# Shaping a minibinder against a bacterial rhodanese domain

The target was a bacterial rhodanese domain-containing protein: MPSPQDYAGDVTPQDAYAAVRDDPHALLVDVRTAAEWSYVGTPDLSDAGKRAVLVEWQRYPSGEVNERFVEDLRSAADVGEGTPLYFLCRSGVRSKAAAAAVTAAGLGPAYNILEGFEGPHDDEGHRTVAGWKVAGLPWRQG

The starting binder had 63 residues: QMPFEELLFYLYYRQGEEEALRFLREHAGTEEAALALVREYNKDDDYVHPMPSEADVERFFAQ

Backbone model:
């Protein structure tokens, strides 16, 4: 028997945006907290005629993993078998875990968006290096 | 009441870094206390409620 795979693969923010834009069935899933969606901003997929699916991977303020994550995802969006799913968090850690959980549940293909929405810190502790925002992809605050 | 961490996070992204640093200084009182807070809040780099960096705190208190 083949070994279970963690998830389908890593993609850049640019490749994730293109995939979601070009495949009418593909979904972007933002797994950050509601505070992050509200205060930091969210991807703007309106040019693709879509909205990001918003489902927290970790609960605020406890930090505990959302044990209903897969159920919540299926409630928030029309996720059929074979629906391509692109997972986004702040810097690529929560979204990797979310992609793996979705894959284990038999959904996907599931992809992790490298560097997330804001990416890693630079040498001065600012997030100026990589990610959805730094790549110049559409987003809104508010 | 909004917890201190969440208010700092809100200020950082919606009011600007300087407002967040002023608020942090008012709460913490000293650079040492402010650094201790931001170190604690920035432990999980992905799930952190973003705070000013240690470098920003040091720069702000040096003024």
């Amino acid at each position: 028997m083949p070994s279970p795979q963690d998830y389908a693969g890593d993609v850049t923010p640019q490749d994730a945006y293109a995939a979601v834009r070009d495949d009418p069935h593909a979904l972007l899933v933002d797994v950050r907290t509601a505070a992050e969606w509200s205060y930091v901003g969210t991807p703007d997929l309106s040019d693709a005629g879509k909205r990001a699916v918003l489902v927290e991977w970790q609960r605020y303020p406890s930090g505990e993993v959302n044990e209903r994550f897969v159920e919540d995802l299926r409630s928030a969006a029309d996720v059929g078998e074979g629906t391509p799913l692109y997972f986004l968090c702040r810097s690529g850690v929560r979204s990797k875990a979310a992609a793996a959980a979705v894959t284990a549940a038999g959904l996907g293909p599931a992809y992790n968006i490298l560097e997330g929405f804001e990416g890693p810190h630079d040498d001065e502790g600012h997030r100026t290096v990589a990610g959805w925002k730094v790549a110049g992809l559409p987003w809104r605050q508010g | 009441q909004m917890p201190f961490e969440e208010l700092l996070f809100y200020l950082y992204y919606r009011q600007g870094e300087e407002e967040a640093l002023r608020f942090l200084r008012e709460h913490a009182g000293t650079e040492e206390a402010a650094l201790a807070l931001v170190r604690e809040y920035n432990k999980d780099d992905d799930y952190v409620h973003p705070m000013p960096s240690e470098a920003d705190v040091e720069r702000f208190f040096a003024q």

The site spanned several patches. The binder's first helix lay against target Ala35, Glu36, Tyr39 and Val40. A binder loop ran past target Gln58 to Gly63 and Arg90 to Arg94, also reaching His121 and Arg127, while the binder's fourth helix met target Glu124 and His126.

All structures and binding effects here were predicted by computation, not measured. Each design changed the running best, initially the starting binder. Changed residues always belong to the binder, and their contact partners to the target.

## Design 1: His49Ser

Serine replaced loop residue His49, which had rested against target Tyr60. The change was predicted to boost binding and was kept. Ser49 only grazed Tyr60 and Arg90, so its contacts did not explain the gain.

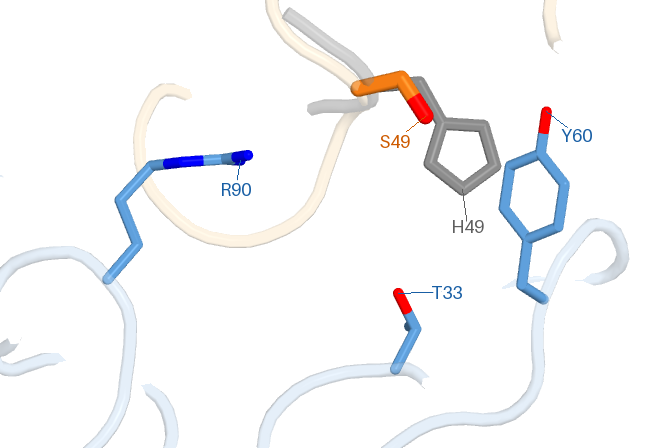
His49Ser beside target Tyr60 and Arg90, with the old side chain gray, the new one orange and target residues blue. Here and below, any dashes link polar atoms that lie close in one sampled model; only those that persist from model to model count as bonds in the text.

## Design 2: Pro50Ser

Next along the loop, Pro50 leaned on target Arg90. Serine here was predicted to be advantageous and joined the running best. It made no lasting target contact, but removing proline's rigid ring may have let the loop settle better.

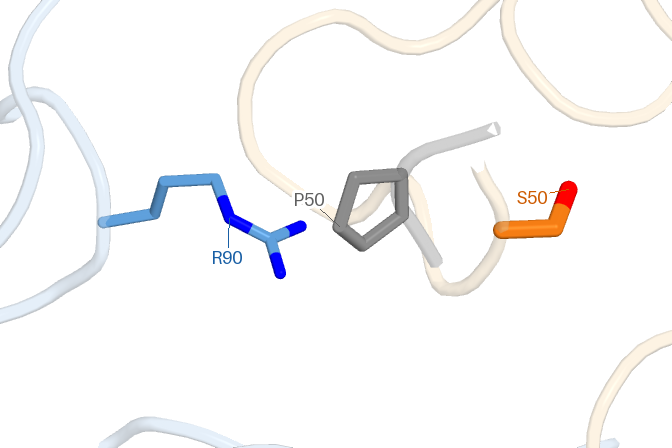
Pro50Ser beside target Arg90.

## Design 3: Ser53Asp

Loop residue Ser53 hydrogen-bonded to the backbone of target Glu124 and touched Gly125. Aspartate was predicted to be severely damaging, and the binder could not be placed reliably. A larger, negative side chain may fit poorly beside acidic Glu124.

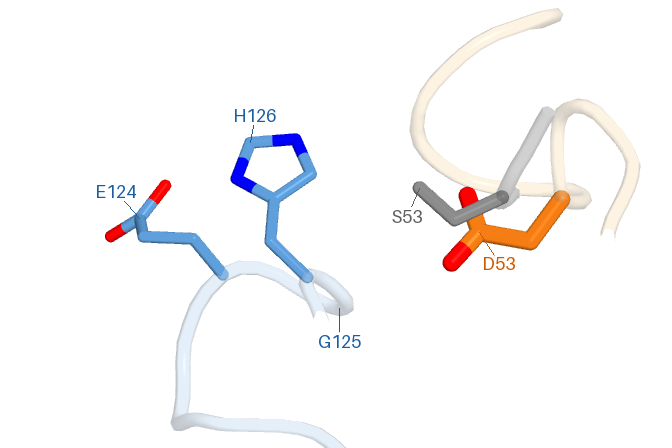
Ser53Asp with target Glu124, Gly125 and His126.

## Design 4: Asp45Tyr

Asp45, in the loop, formed a salt bridge with target Arg127 and a hydrogen bond with His121. Tyrosine was predicted to diminish binding. Its ring lay against Ser91, Pro120 and His121, but that packing apparently could not replace the charge pair.

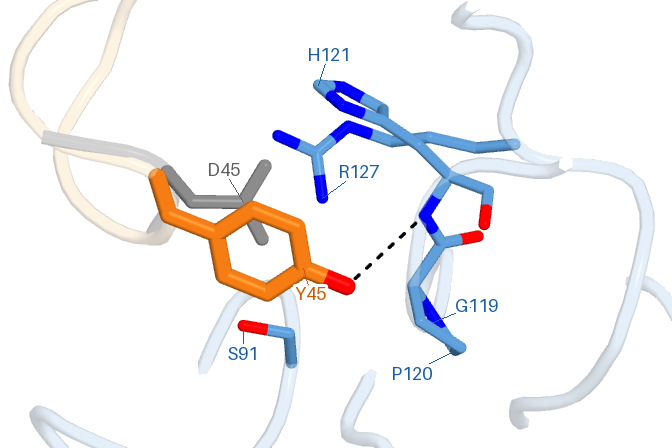
Asp45Tyr among target Ser91, Pro120, His121 and Arg127.

## Design 5: Phe9Trp

In the first helix, Phe9 nestled against target Ala35, Glu36, Tyr39 and Val40. Enlarging it to tryptophan was predicted to be damaging. Trp9 retained only Ala35 and Glu36, suggesting that the bigger ring fitted this patch less well.

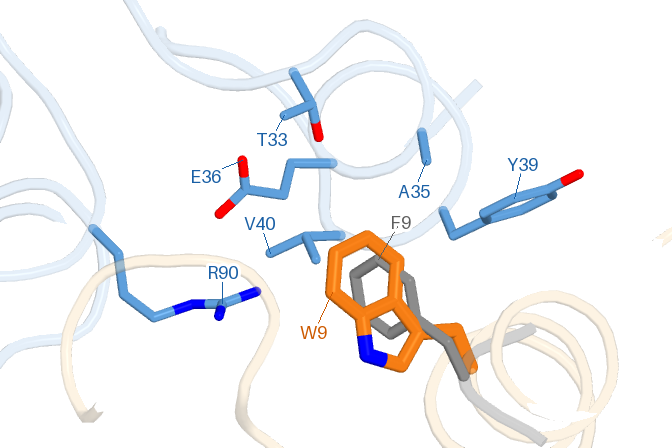
Phe9Trp with target Ala35, Glu36, Tyr39 and Val40.

## Design 6: Tyr47Gln

The loop's Tyr47 sat against target Thr33, Gln58, Gly63 and Arg94, hydrogen-bonding to the backbone of target Arg59 and Gly63. Glutamine was predicted to diminish binding sharply. Only a bond from its backbone to Arg90 appeared, probably because a flexible amide could not fill the ring's space.

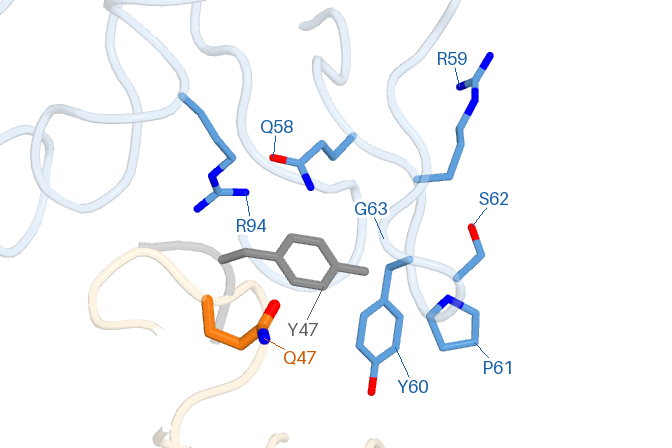
Tyr47Gln with target Gln58, Arg59, Gly63 and Arg94.

## Design 7: Phe9Lys and Ala55Ile

Lysine replaced Phe9 on the target's Tyr39 patch, and isoleucine replaced fourth-helix Ala55, which had brushed Glu124. The pair was predicted to be highly damaging, leaving no dependable binding arrangement. Burying a charge where a ring had been was a plausible cause, though neither change was tested alone.

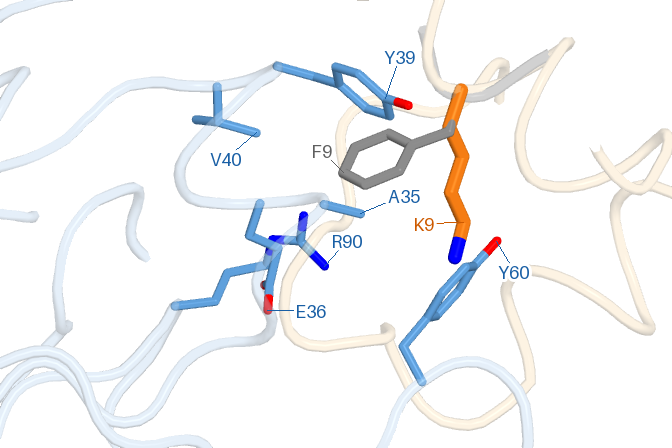
Phe9Lys laid onto the earlier design's pose, near target Ala35, Glu36, Tyr39 and Val40.

## Design 8: Val48Ser and Met51Glu

In the loop, Val48 bonded to target Arg90 through its backbone, while Met51 had no consistent partner. Changing them to serine and glutamate was predicted to boost binding, and both were carried forward.

Ser48 hydrogen-bonded to Arg90, and Glu51 formed salt bridges with Arg90 and Arg127 plus a hydrogen bond to His121. Binder Tyr47 also gained a bond to the target's Pro61 backbone, and binder Arg59 to target His126. Complementing the arginines' positive charge probably helped, although the credit belonged to the pair.

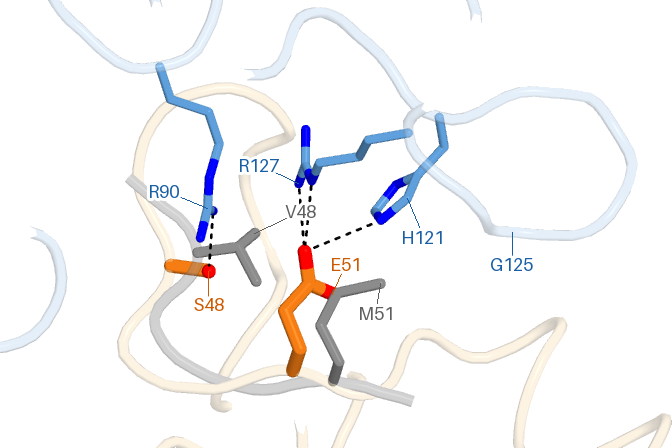
Val48Ser and Met51Glu with target Arg90, His121 and Arg127.

## Design 9: Glu5Pro

First-helix Glu5 only skimmed target Tyr60 and Pro61. Proline was predicted to diminish binding. It still brushed Tyr60, while binder Arg59 lost its bond to target His126. The local contacts offered little explanation.

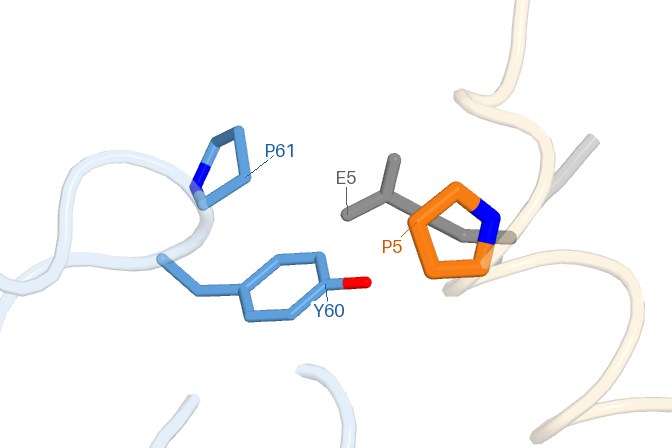
Glu5Pro near target Tyr60 and Pro61.

## Design 10: Tyr47Phe

This change removed the hydroxyl from Tyr47, which had bonded to the backbone of target Arg59, Pro61 and Gly63. It was predicted to be damaging. Phe47 kept the packing but lost those bonds. Alongside glutamine's larger penalty, this suggested that both ring and hydroxyl contributed.

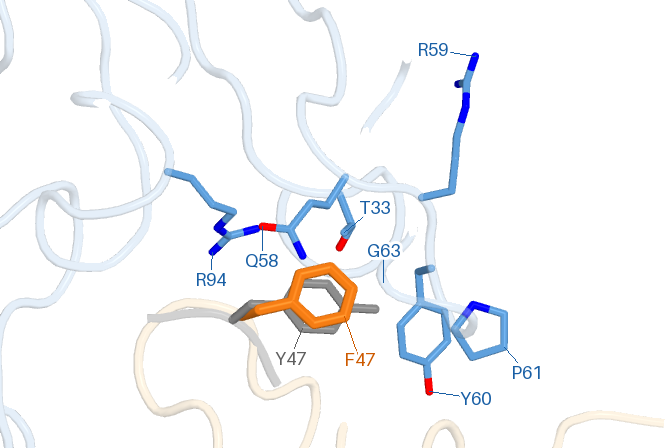
Tyr47Phe among target Thr33, Arg59, Pro61, Gly63 and Arg94.

## Design 11: Glu6Pro

Glu6, in the first helix, hydrogen-bonded to target Tyr39 and lay against it and Tyr60. Proline was predicted to diminish binding greatly. Pro6 touched only Tyr60, to which binder Glu5 gained a hydrogen bond. Losing Tyr39 likely hurt, perhaps compounded by strain in the helix.

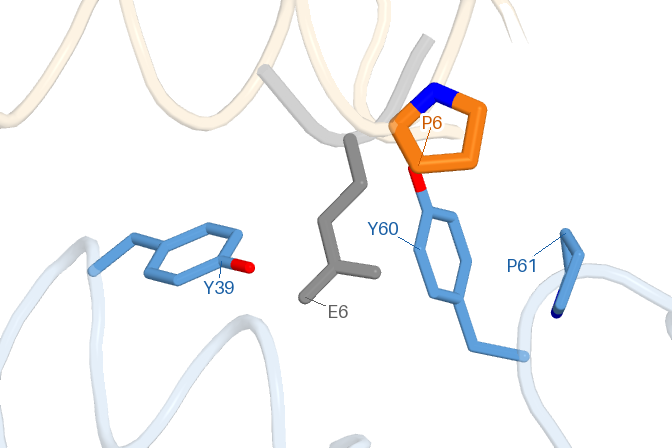
Glu6Pro with target Tyr39, Tyr60 and Pro61.

## Design 12: Glu6Gly

Glycine removed the same side chain from target Tyr39 and Tyr60. This was predicted to be damaging, though less so than proline. Gly6 hardly reached either ring, and binder Arg14 and Tyr47 lost contacts with target Gln141 and Pro61, respectively. Glutamate may have helped seat the helix.

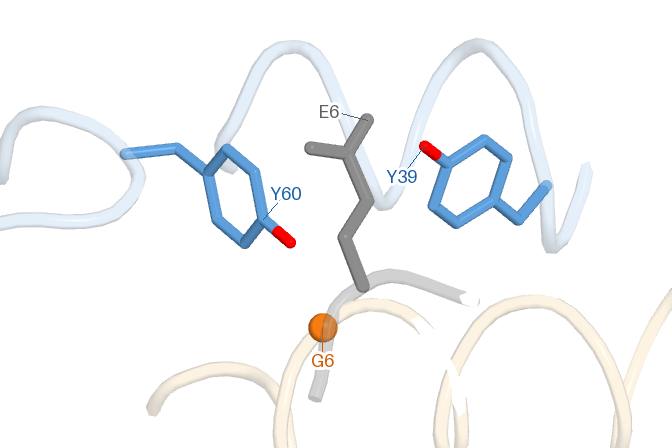
Glu6Gly beside target Tyr39 and Tyr60.

## Design 13: Asp45Leu

Leucine replaced Asp45, the partner of target His121 and Arg127. Binding was predicted to diminish steeply. Leu45 ended up loosely near Gln58, Tyr60 and Gly63, and binder Tyr47 lost contacts too. Without its charged anchor, the loop seemed to have shifted.

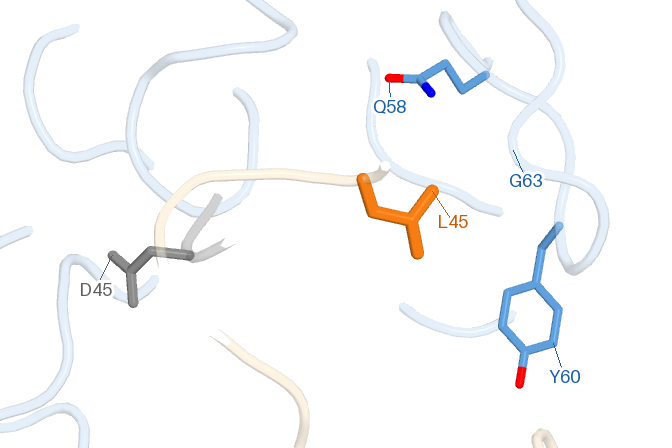
Asp45Leu near target Gln58, Tyr60 and Gly63, with the old binder laid onto the new pose.

## Design 14: Glu6Arg and Glu51Gln

Arginine replaced Glu6 beside target Tyr39 and Tyr60, while glutamine replaced Glu51, which had paired with Arg90 and Arg127. Together they were predicted to be very damaging. Arg6 held on to both tyrosines, but neutral Gln51 lost the salt bridges. That loss was a likely contributor, though the changes were not separated.

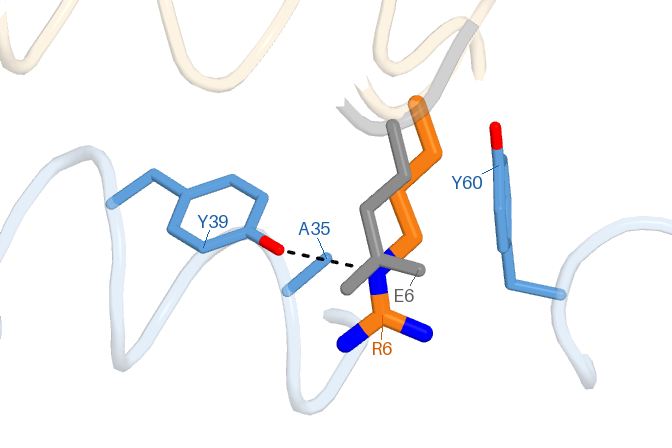
Glu6Arg with target Ala35, Tyr39 and Tyr60.

## Design 15: Met2Trp and Asp45Met

Met2, near the chain's start and just grazing target Tyr39, became tryptophan, and Asp45, paired with Arg127, became methionine. The combination was predicted to diminish binding. Trp2 stayed peripheral, while Met45 touched His121 and kept its backbone bond to Arg127. The missing salt bridge may again have mattered.

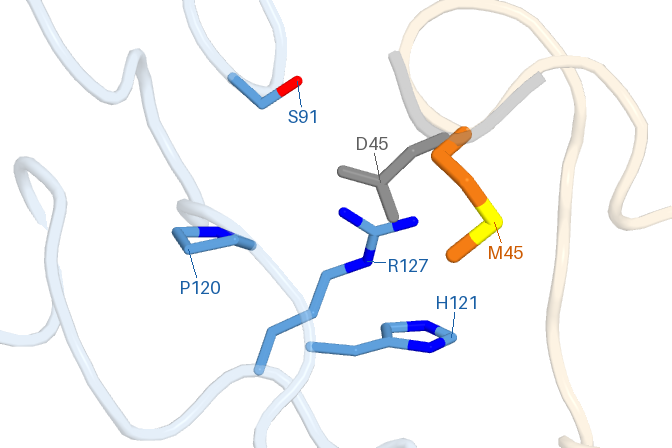
Asp45Met among target Ser91, Pro120, His121 and Arg127.

## Design 16: Glu17Leu and Ser53Asn

Second-helix Glu17 hydrogen-bonded to target His126, while Ser53 by now only brushed His121 and Gly125. Replacing them with leucine and asparagine was predicted to be damaging. Asn53 bonded to the backbone of Glu124 and Gly125, but Leu17 lost the His126 bond. Binder Arg14, Tyr47 and Arg59 also lost bonds to the target's backbone, and these losses perhaps outweighed the gains.

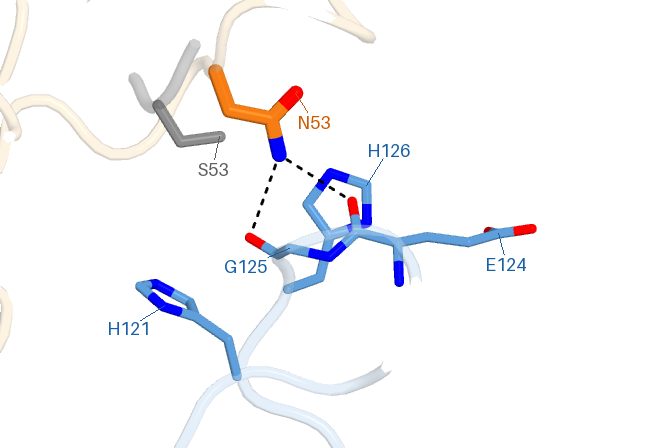
Ser53Asn with target His121, Glu124, Gly125 and His126.

## Design 17: Arg14Glu

First-helix Arg14 hydrogen-bonded to the backbone of target Ser38 and lay along Tyr39 and Gln141. Reversing its charge was predicted to be severely damaging. Glu14 scarcely reached Gln141, probably because it is shorter, and it cannot donate a hydrogen bond as arginine does.

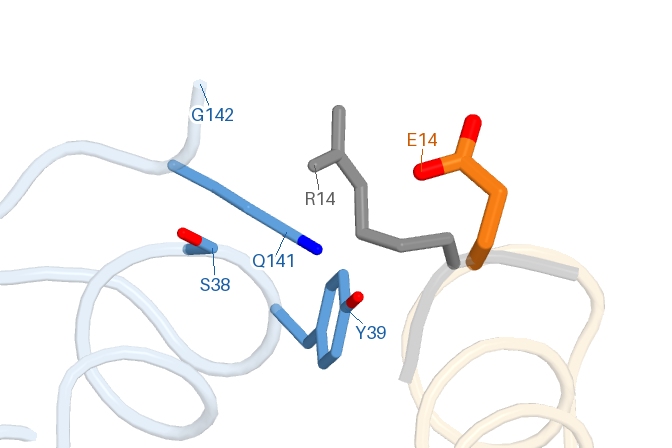
Arg14Glu beside target Ser38, Tyr39 and Gln141.

## Design 18: Asp46Arg

The loop's Asp46 hydrogen-bonded to target Ser91 and the Arg94 backbone, touched Val93 and formed a salt bridge with Arg94. Arginine was predicted to diminish binding drastically, and no trustworthy complex emerged. A long, positive side chain would likely crowd this niche and repel Arg94.

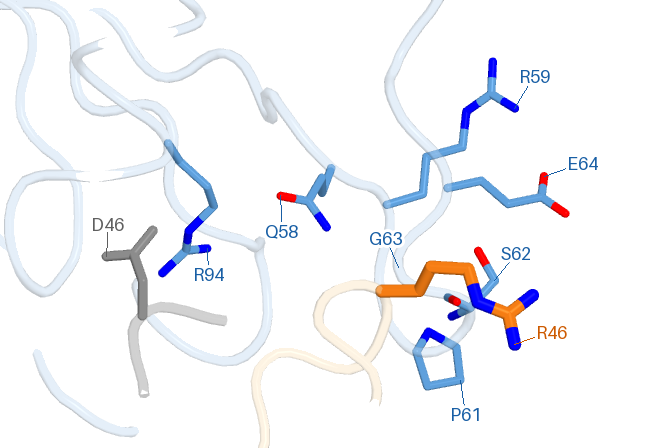
Asp46Arg laid onto the earlier design's pose, near target Gln58, Gly63 and Arg94.

## Design 19: Glu5Ala and Arg59Tyr

Alanine replaced Glu5 at the fringe of target Tyr60 and Pro61. Tyrosine replaced the binder's fourth-helix Arg59, which had a salt bridge to target Glu124 and a hydrogen bond to His126. The pair was predicted to be strongly damaging. Ala5 remained marginal and Tyr59 found no stable partner, so the lost charge pair was a plausible but unisolated cause.

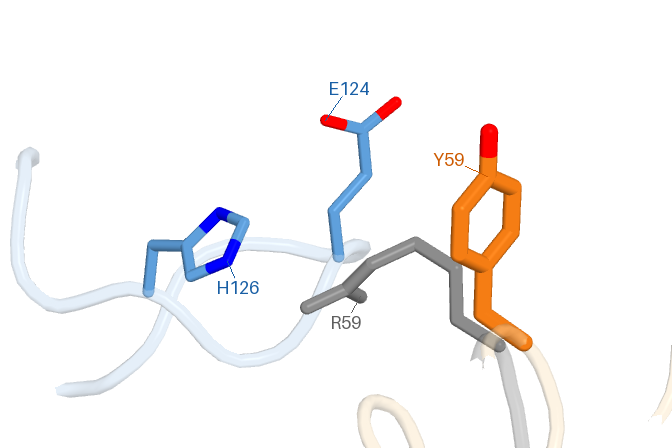
Binder Arg59Tyr with target Glu124 and His126.

## The resulting binder

Design 8 was the overall best, combining His49Ser, Pro50Ser, Val48Ser and Met51Glu: QMPFEELLFYLYYRQGEEEALRFLREHAGTEEAALALVREYNKDDDYSSSEPSEADVERFFAQ

Together, these adjacent loop changes were predicted to boost binding greatly over the start, with a confidently modelled interface.

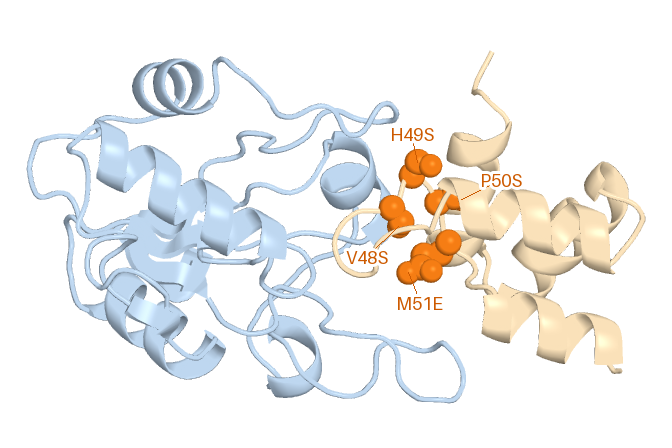
The whole complex, with the target pale blue, the binder pale orange and the changed side chains as orange spheres.

## What this target wants

The predictions favored an acidic binder loop facing the target's arginines: Asp45 for Arg127, Asp46 for Arg94, and Glu51, introduced together with Ser48, for Arg90 and Arg127. They also favored small serines at binder positions 49 and 50, and tyrosine at 47, with a ring for packing and a hydroxyl for the target's backbone.

On the binder's helices, the preferred design used Glu6 for hydrogen bonding, Phe9 for aromatic packing and Arg14 as a long hydrogen-bond donor, all around target Tyr39. Binder Tyr10 and Tyr13 packed there too but were never varied. Binder Glu17 and Arg59 supplied polar partners for the target's Glu124 and His126 patch, though each was changed only in a pair.

The predictions argued against removing or reversing the interface's paired charges, replacing binder Phe9 with a bulkier ring, putting an acid at binder position 14 or 53, and introducing proline at 5 or 6 or glycine at 6.